Side-chain swaps in a minibinder against a polyketide cyclase/dehydrase

The target is a polyketide cyclase/dehydrase from Actinomycetes.

Target sequence: MPLVTDSSITINAPADVVWRVLTDFDAYGEWNPFQVECSSTLVPGAPIDMRFELGPGGLKHKREYIVDVTPGSTFAYSMKPAPLGTVRSLRRHTVVDLGDGRSRYDSHFEITGPVSGLVKLMFGKELIEKFAAVTAAIGPRAEALARG

Starting binder sequence: PEDFLRAFWAEDDLEVFTGPPSEEENREALEGLIYLSRDLLAGRGPPTEEQLAALRALLRFLLGPDEDDDERYATLVQYARRYLRARRAAQ

Computed backbone of the complex, before any changes:
Amino acid sequence: MPLVTDSSITINAPADVVWRVLTDFDAYGEWNPFQVECSSTLVPGAPIDMRFELGPGGLKHKREYIVDVTPGSTFAYSMKPAPLGTVRSLRRHTVVDLGDGRSRYDSHFEITGPVSGLVKLMFGKELIEKFAAVTAAIGPRAEALARG
Amino acid sequence: PEDFLRAFWAEDDLEVFTGPPSEEENREALEGLIYLSRDLLAGRGPPTEEQLAALRALLRFLLGPDEDDDERYATLVQYARRYLRARRAAQ
């Protein structure tokens, strides 16, 4: 049973501003309630390094890899391929220009594979809550930047 | 719950394995992990010691630092195989 979470919000900011919030990785610590540090060159195949808390053991460092990028629109990353295909992850951010200085942000996260049900049992609630908190934080950050 | 995971993580004492698993070892580990997932999702009582050991190995693989992930993978494979054998013996 996979873990999948999707959400969308309308943001009162231009799409390029929302894109900047999502891709200015060095500034994540200023607004992102889950990924408190982030670094990447945002190129397919390149690493994206993140620091966050999930489960016990405090702050963790996790390296994933950029899958694809359409500048101004969408990018995704996933964990290093697990042996046996035991588990796969995908995180995708998408920005859609709605016109009139407004955008839609779409958040997608999934964990799939033979052991995804166990991952969902152990971390599913925490992951869903933390990704929802990120989604809720993007709008205010982008709107503040657009004003100023 | 979070308290379960914290105790589970903090008091873990896994035997460490190295070296790449064989194709057969990988196949058995996958079978063991599939059963582990099904058994834990269907279970009504506390996990068995074999289930807990395999879970600890899985958590270490998923959440451990990216350095030395080959060692954590090899360890996961052996604990998953041990769970498979313990499960078969209990049938």
């Amino acid at each position: 049973m996979p873990l999948v979470t999707d959400s969308s919000i309308t943001i009162n900011a231009p799409a390029d501003v929302v894109w900047r919030v999502l891709t200015d990785f060095d500034a994540y610590g200023e607004w992102n309630p889950f990924q408190v540090e982030c670094s990447s060159t945002l190129v397919p195949g390149a690493p994206i390094d993140m620091r966050f808390e999930l489960g016990p053991g405090g702050l963790k460092h996790k390296r994933e890899y950029i899958v694809d990028v359409t500048p101004g629109s969408t990018f995704a990353y996933s964990m290093k391929p697990a042996p046996l295909g035991t588990v796969r992850s995908l995180r995708r951010h998408t920005v859609v220009d709605l016109g009139d200085g407004r955008s839609r942000y779409d958040s997608h996260f999934e964990i799939t594979g033979p052991v995804s049900g166990l991952v969902k049992l152990m971390f599913g609630k925490e992951l869903i809550e933390k990704f929802a908190a990120v989604t809720a934080a993007i709008g205010p950050r982008a709107e503040a930047l657009a004003r100023g | 719950p979070e308290d379960f995971l914290r105790a589970f993580w903090a008091e873990d004492d896994l035997e460490v394995f190295t070296g790449p698993p064989s194709e057969e070892e990988n196949r058995e580990a996958l079978e063991g992990l599939i059963y582990l997932s099904r058994d834990l999702l269907a279970g009504r009582g506390p996990p068995t010691e074999e289930q807990l050991a395999a879970l600890r190995a899985l958590l270490r693989f998923l959440l451990g630092p990216d350095e030395d992930d080959d060692e954590r993978y090899a360890t996961l494979v052996q604990y998953a195989r041990r769970y498979l054998r313990a499960r078969r013996a209990a049938q």

All structures and changes in binding described here are computed predictions, not measurements.

1. What happens when the swap L58M puts methionine in the binder's helix 3? Result: Predicted binding is about the same. L58 rests against the target's L118, and methionine keeps that contact while also reaching V115. Elsewhere, binder R6 loses contact with target P56. Either nonpolar side chain seems to suit this hydrophobic target helix. The starting design remains the parent sequence, the best so far, from which the next candidate is made.

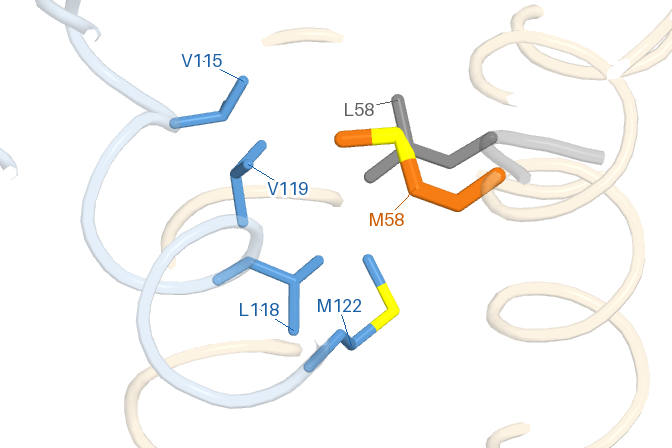
L58M beside target V115, L118, V119 and M122, with the old side chain gray, the new one orange and the target's residues blue. Throughout, dashed lines are the polar contacts of just the one model drawn; the description keeps to bonds found in a majority of the models.

2. How does the same exchange fare in helix 1, as L5M? Result: Predicted affinity hardly moves. L5 touches target P56, M122 and F123, whereas methionine keeps only M122. Binder R6 leaves target P56, but binder W9 picks up F123, which may offset the losses. The parent sequence keeps L5.

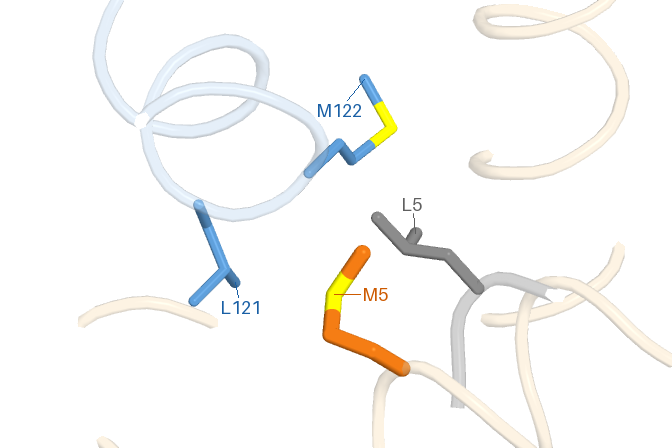
L5M near target L121 and M122, with the old binder laid onto the new pose.

3. What does D66P do in the loop between the binder's helices 3 and 4? Result: Predicted binding is stronger. D66 forms a salt bridge with target K62 and lies against R63, hydrogen bonding to its backbone. Proline gives up both polar bonds and sits against target H61 and R63. Binder D69 also loses its salt bridge to target K80, while in helix 2, R27 gains target L84, and L30 and L33 gain T86. Proline restricts the backbone, so it may hold the loop in a shape that seats the binder better. D66P enters the parent sequence.

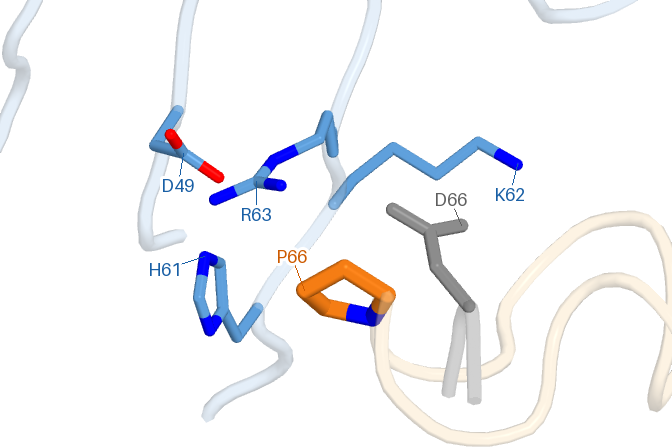
D66P with target D49, H61, K62 and R63.

4. What follows from pairing W9F in helix 1 with P66D in the loop? Result: Predicted affinity decreases sharply. W9 spans target P56, G57 and K60, but the smaller phenylalanine ring reaches only P56. The restored aspartate loses target H61 and only grazes R63. The binder shifts, and the helix 2 contacts that arrived with proline disappear. Candidate 3 suggests that removing proline accounts for some of the loss, although the share due to W9F is unknown. Neither swap is kept.

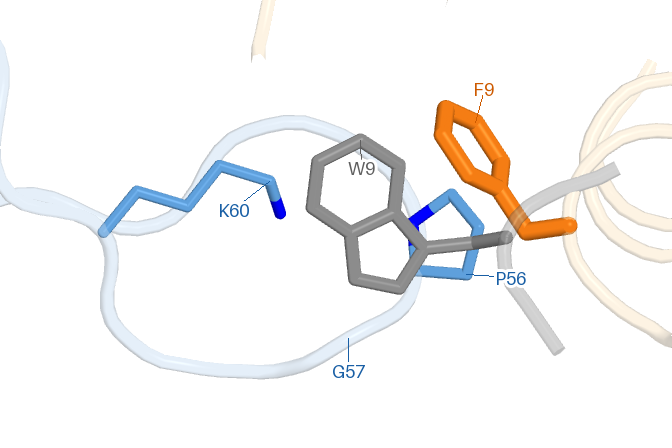
W9F with target P56, G57 and K60.

5. How does helix 4 respond to D69M together with Y73F? Result: There is little change in predicted binding. D69 only brushes target K80, and methionine finds no lasting partner. Y73 lies against target A82 and P83; without the hydroxyl, the ring still meets P83. A few contacts change elsewhere, including the loss of binder F61's contact with target M79. An aromatic ring against P83 may be enough at binder position 73. The parent sequence stands.

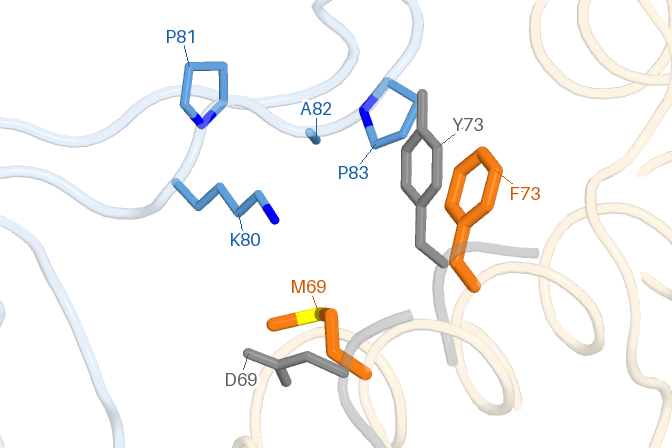
Y73F and D69M with target K80, P81, A82 and P83.

6. What if tryptophan goes into both helix 2 and helix 3, as N26W and L62W? Result: The pair is expected to hurt binding. Binder position 26 trades target L84 for P83. L62 touches target M79 and makes a backbone hydrogen bond to K62. Tryptophan there reaches target L54, K62, M79, I111, V119, F123 and L127, but the hydrogen bond is gone, and binder L5, L33 and S37 lose existing contacts even as others form. The added bulk may disturb the fit, though neither swap is tested alone. Both are dropped.

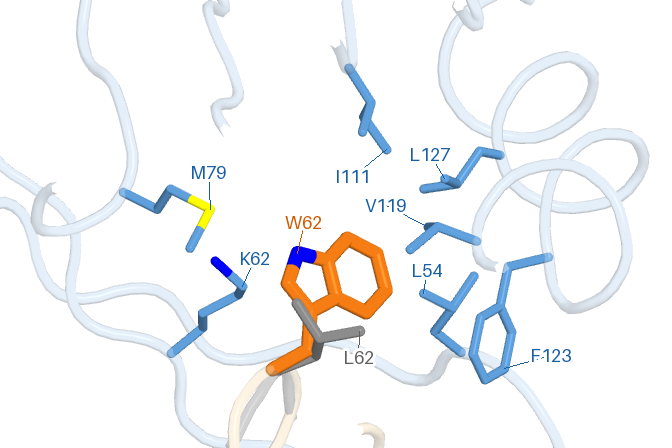
L62W among target L54, K62, M79, I111, V119, F123 and L127.

7. What is the effect of a negative charge in helix 1, through L5E? Result: Predicted affinity stays roughly level. Glutamate holds none of leucine's contacts with target P56, M122 and F123, as might be expected of a charged group beside a nonpolar patch. Meanwhile, binder F4 gains target L121 and binder W9 gains target G55. Together with candidate 2, this suggests that neighbors can cover for position 5. The parent sequence is unchanged.

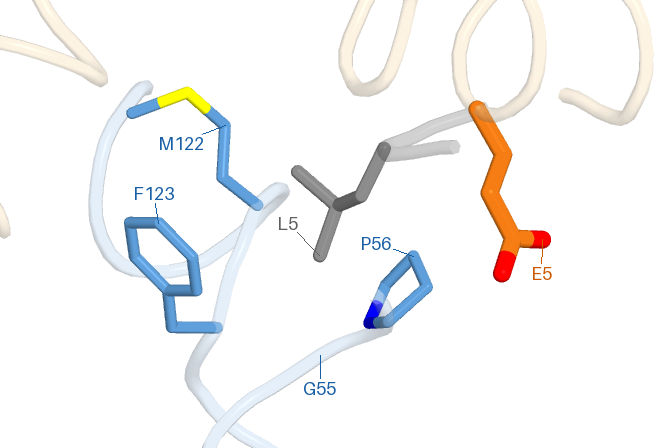
L5E with target G55, P56, M122 and F123.

8. What comes of shortening a helix 2 side chain with L30A? Result: Predicted affinity increases greatly. Leucine touches target L84 and T86, and alanine retains only L84. Around it, binder L33 moves from target T86 to P83, I34 gains T86 and L41 gains L118, while binder N26 and V77 lose their contacts with L84 and P83, respectively. A plausible reading is that a small side chain lets helix 2 settle more comfortably against this target loop. L30A joins D66P in the parent sequence.

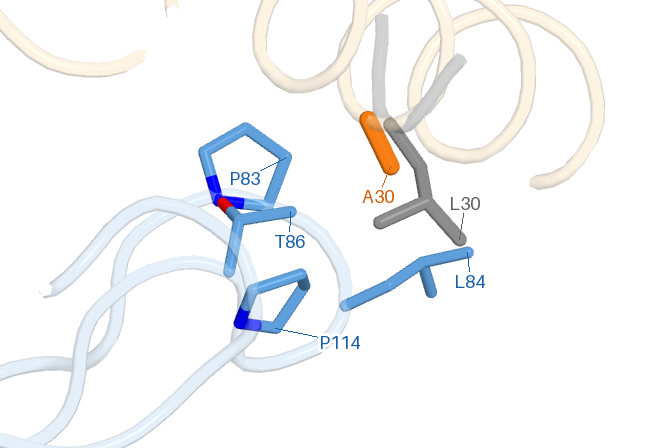
L30A with target P83, L84, T86 and P114.

9. What about N26G, one turn earlier in helix 2? Result: The swap is expected neither to help nor to hurt. Asparagine only skims target P83 and L84, and glycine does likewise, so the side chain appears to contribute little. Farther along the helix, binder L41 gains target G117. The parent sequence retains N26.

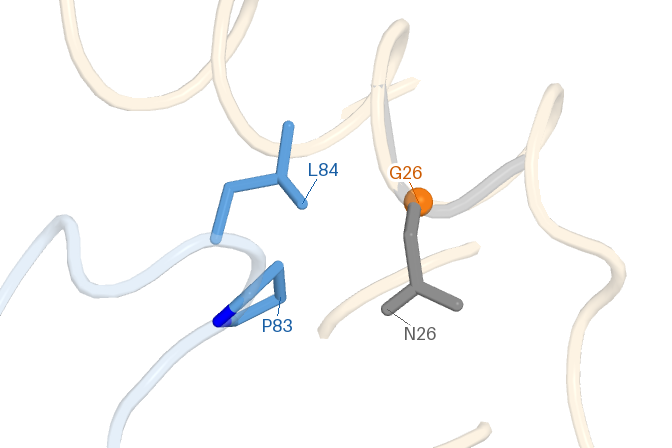
N26G beside target P83 and L84.

10. How does a candidate with S37M in helix 2 compare? Result: Predicted binding is much as before. Serine contacts target V115 and L118, and the longer methionine adds P114 and G117. Binder R6 gains target P56 and binder D69 forms a salt bridge with target K80, while binder L41 loses L118. There seems to be room for a flexible side chain, but the extra contacts bring no clear benefit, and S37 stays.

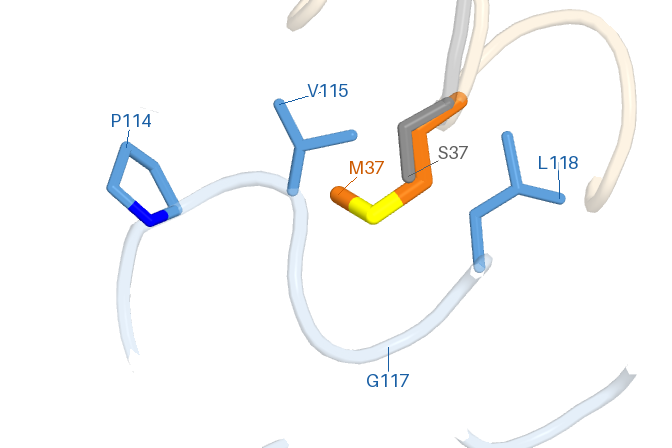
S37M with target P114, V115, G117 and L118.

11. What happens with S37V in helix 2 and G45V in the loop after it? Result: Predicted binding is weaker. V37 touches target V115 and L118 just as serine does, and binder position 45 has no stable target contact in either form. However, binder L40 and L41 lose target L118, and binder L55 loses M122. Branched valine could sit awkwardly in the helix or strain a loop that needs glycine's flexibility; this candidate cannot separate the two. Neither swap is carried forward.

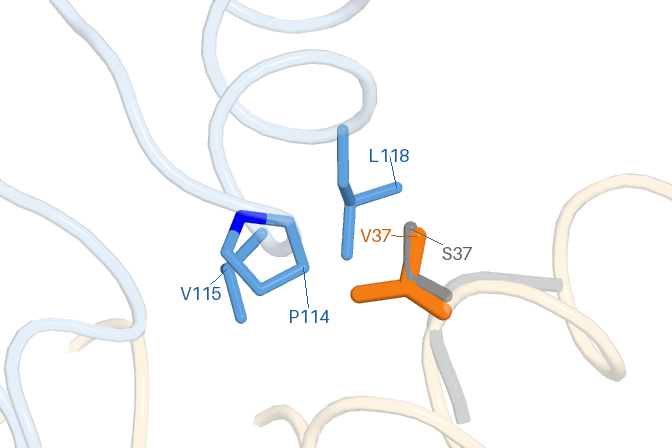
S37V with target P114, V115 and L118.

12. What does P66L in the loop do when combined with Y73F in helix 4? Result: A large decrease in predicted affinity follows. In the parent sequence, P66 meets target H61 and R63, and Y73 meets K80, A82 and P83. The candidate cannot be placed reliably on the target, so its contacts are unknown. Because Y73F is tolerated in candidate 5, losing proline is the likelier cause, though that comparison involves a different background. Both swaps are set aside.

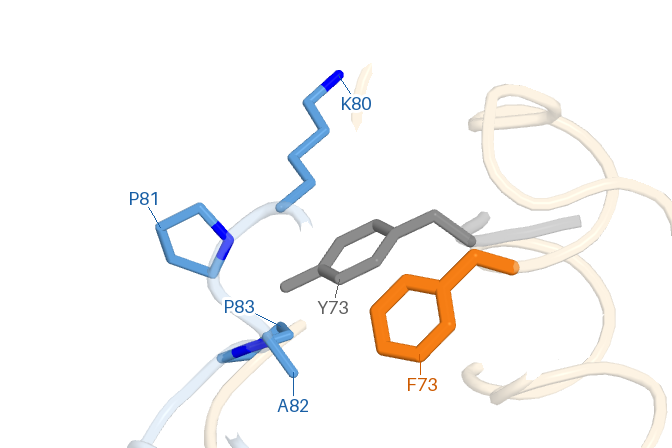
Y73F with target K80, P81, A82 and P83.

13. What is the effect of removing a positive charge from helix 1 with R6A? Result: Predicted affinity is essentially unchanged. Arginine and alanine each make only glancing contact with target P56, which suggests that position 6 is peripheral. Binder L76 loses target P83 at no evident cost. The parent sequence keeps R6.

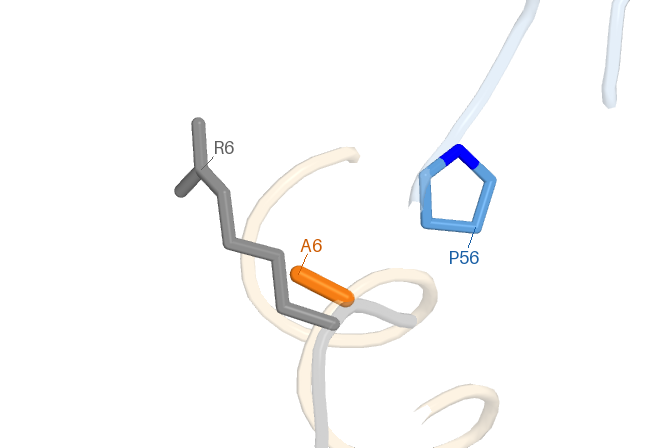
R6A beside target P56.

14. How do F8L in helix 1 and D69E in helix 4 fare together? Result: Predicted affinity increases. Binder position 8 has no persistent target contact before or after. D69 scarcely reaches target Y65 and K80, whereas glutamate, longer by one methylene, lies against both and hydrogen bonds to Y65. Binder L59 loses target M122, and binder L76 loses P83. The added reach is a possible explanation, but F8L could also act through packing within the binder. Both swaps enter the parent sequence.

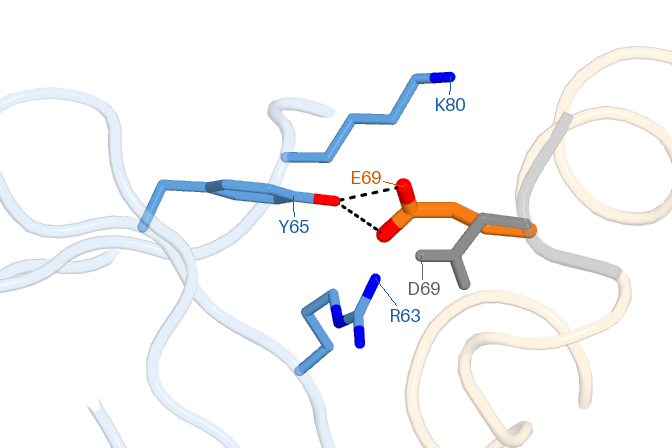
D69E with target R63, Y65 and K80.

15. What happens when F61D replaces a ring with an acid in helix 3? Result: Predicted binding is far weaker. F61 nestles against target M79, P81 and A82. Aspartate loses all of these and only grazes target K62. Binder Y73 also loses target K80, although binder N26 gains L84. A short, charged side chain probably cannot cover this nonpolar patch and is costly to remove from water. F61 stays.

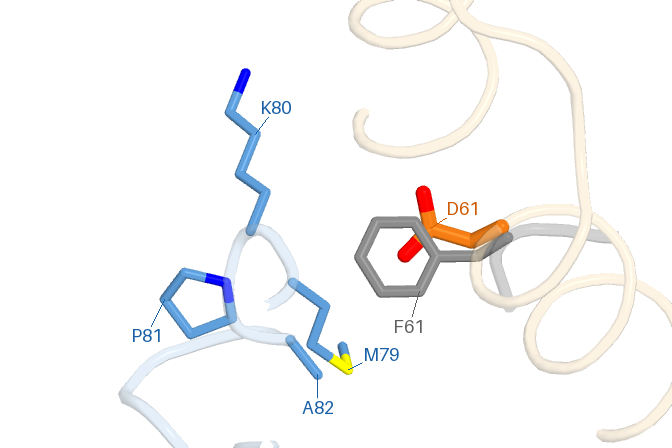
F61D with target M79, K80, P81 and A82.

16. What follows from A30S in helix 2 plus E69D in helix 4? Result: Predicted binding holds about steady. Serine keeps alanine's contact with target L84, consistent with small size being what matters there. Aspartate loses the hydrogen bond to target Y65 and only brushes R63 and K80. Elsewhere, binder L55 gains target L118, and binder F61 gains a backbone hydrogen bond to target K62. These gains may compensate, or E69 may matter less than candidate 14 suggests. The parent sequence is retained.

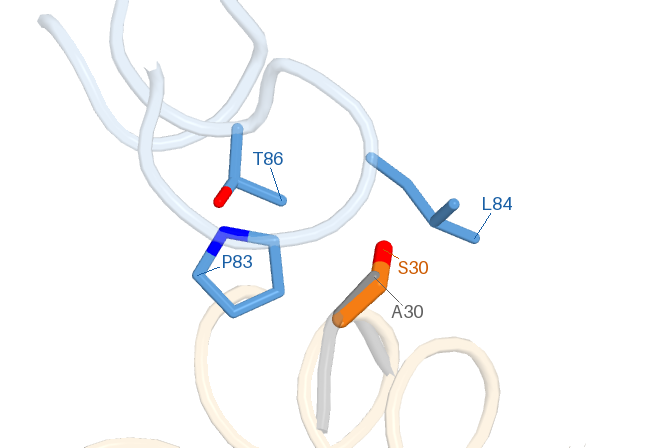
A30S with target P83, L84 and T86.

17. How does a candidate combining L33F in helix 2 with F61D in helix 3 perform? Result: The combination is expected to hurt binding severely. In the parent sequence, L33 touches target P83 and F61 covers M79, P81 and A82. No dependable bound arrangement emerges for the candidate, so there are no new contacts to compare. F61D alone is very damaging in candidate 15 and could explain the outcome; L33F does not rescue it, and its own effect is unknown. Neither swap is adopted.

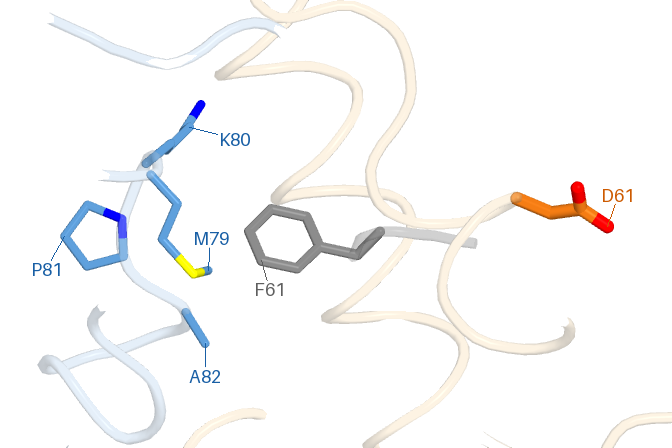
F61D with target M79, K80, P81 and A82, the candidate laid onto the earlier design's pose.

The best design overall is candidate 14, which carries F8L, L30A, D66P and D69E. Its predicted binding is far stronger than that of the starting design, and its interface is modelled with confidence.

Final binder sequence: PEDFLRALWAEDDLEVFTGPPSEEENREAAEGLIYLSRDLLAGRGPPTEEQLAALRALLRFLLGPPEDEDERYATLVQYARRYLRARRAAQ

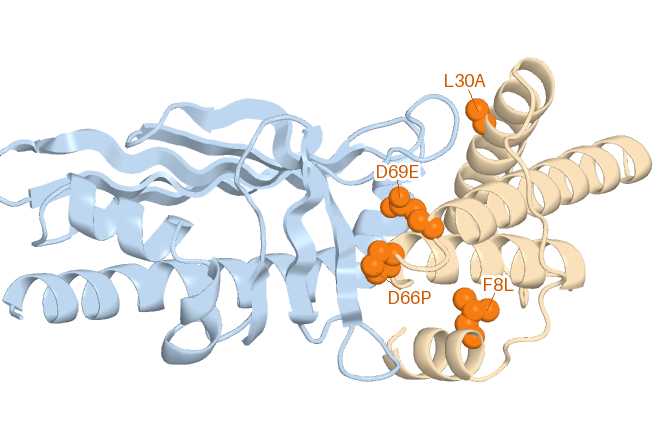
The whole final complex, with the target pale blue, the binder pale orange and the side chains that differ from the start as orange spheres.

For this target, the predictions favor a binder that fits closely around the loop from M79 to T86. The clearest preferences are for a large nonpolar side chain such as phenylalanine at binder position 61, covering target M79, P81 and A82; a small residue at position 30, facing target L84; and proline at position 66, beside target H61 and R63. Glutamate at binder position 69, reaching target Y65 and K80, is favored together with leucine at position 8, though their separate contributions are unresolved.

The rest of the modelled interface is largely hydrophobic. Binder S37, L40, L55, L59, L62 and L63 line the target helix from V115 to F123, and L62 also makes a backbone hydrogen bond to target K62. Binder W9 covers target P56, G57 and K60, an aromatic ring at binder position 73 meets target P83, and binder D70 pairs with target K80. Binder positions 5, 6, 26, 37 and 58 each tolerate the single swaps tried there.

The predictions argue against aspartate at binder position 61, a return to leucine at 30 and the loss of proline at 66. They also disfavor paired tryptophans at 26 and 62 and paired valines at 37 and 45. On this surface they favor side chains sized to their site over those that simply touch more of the target.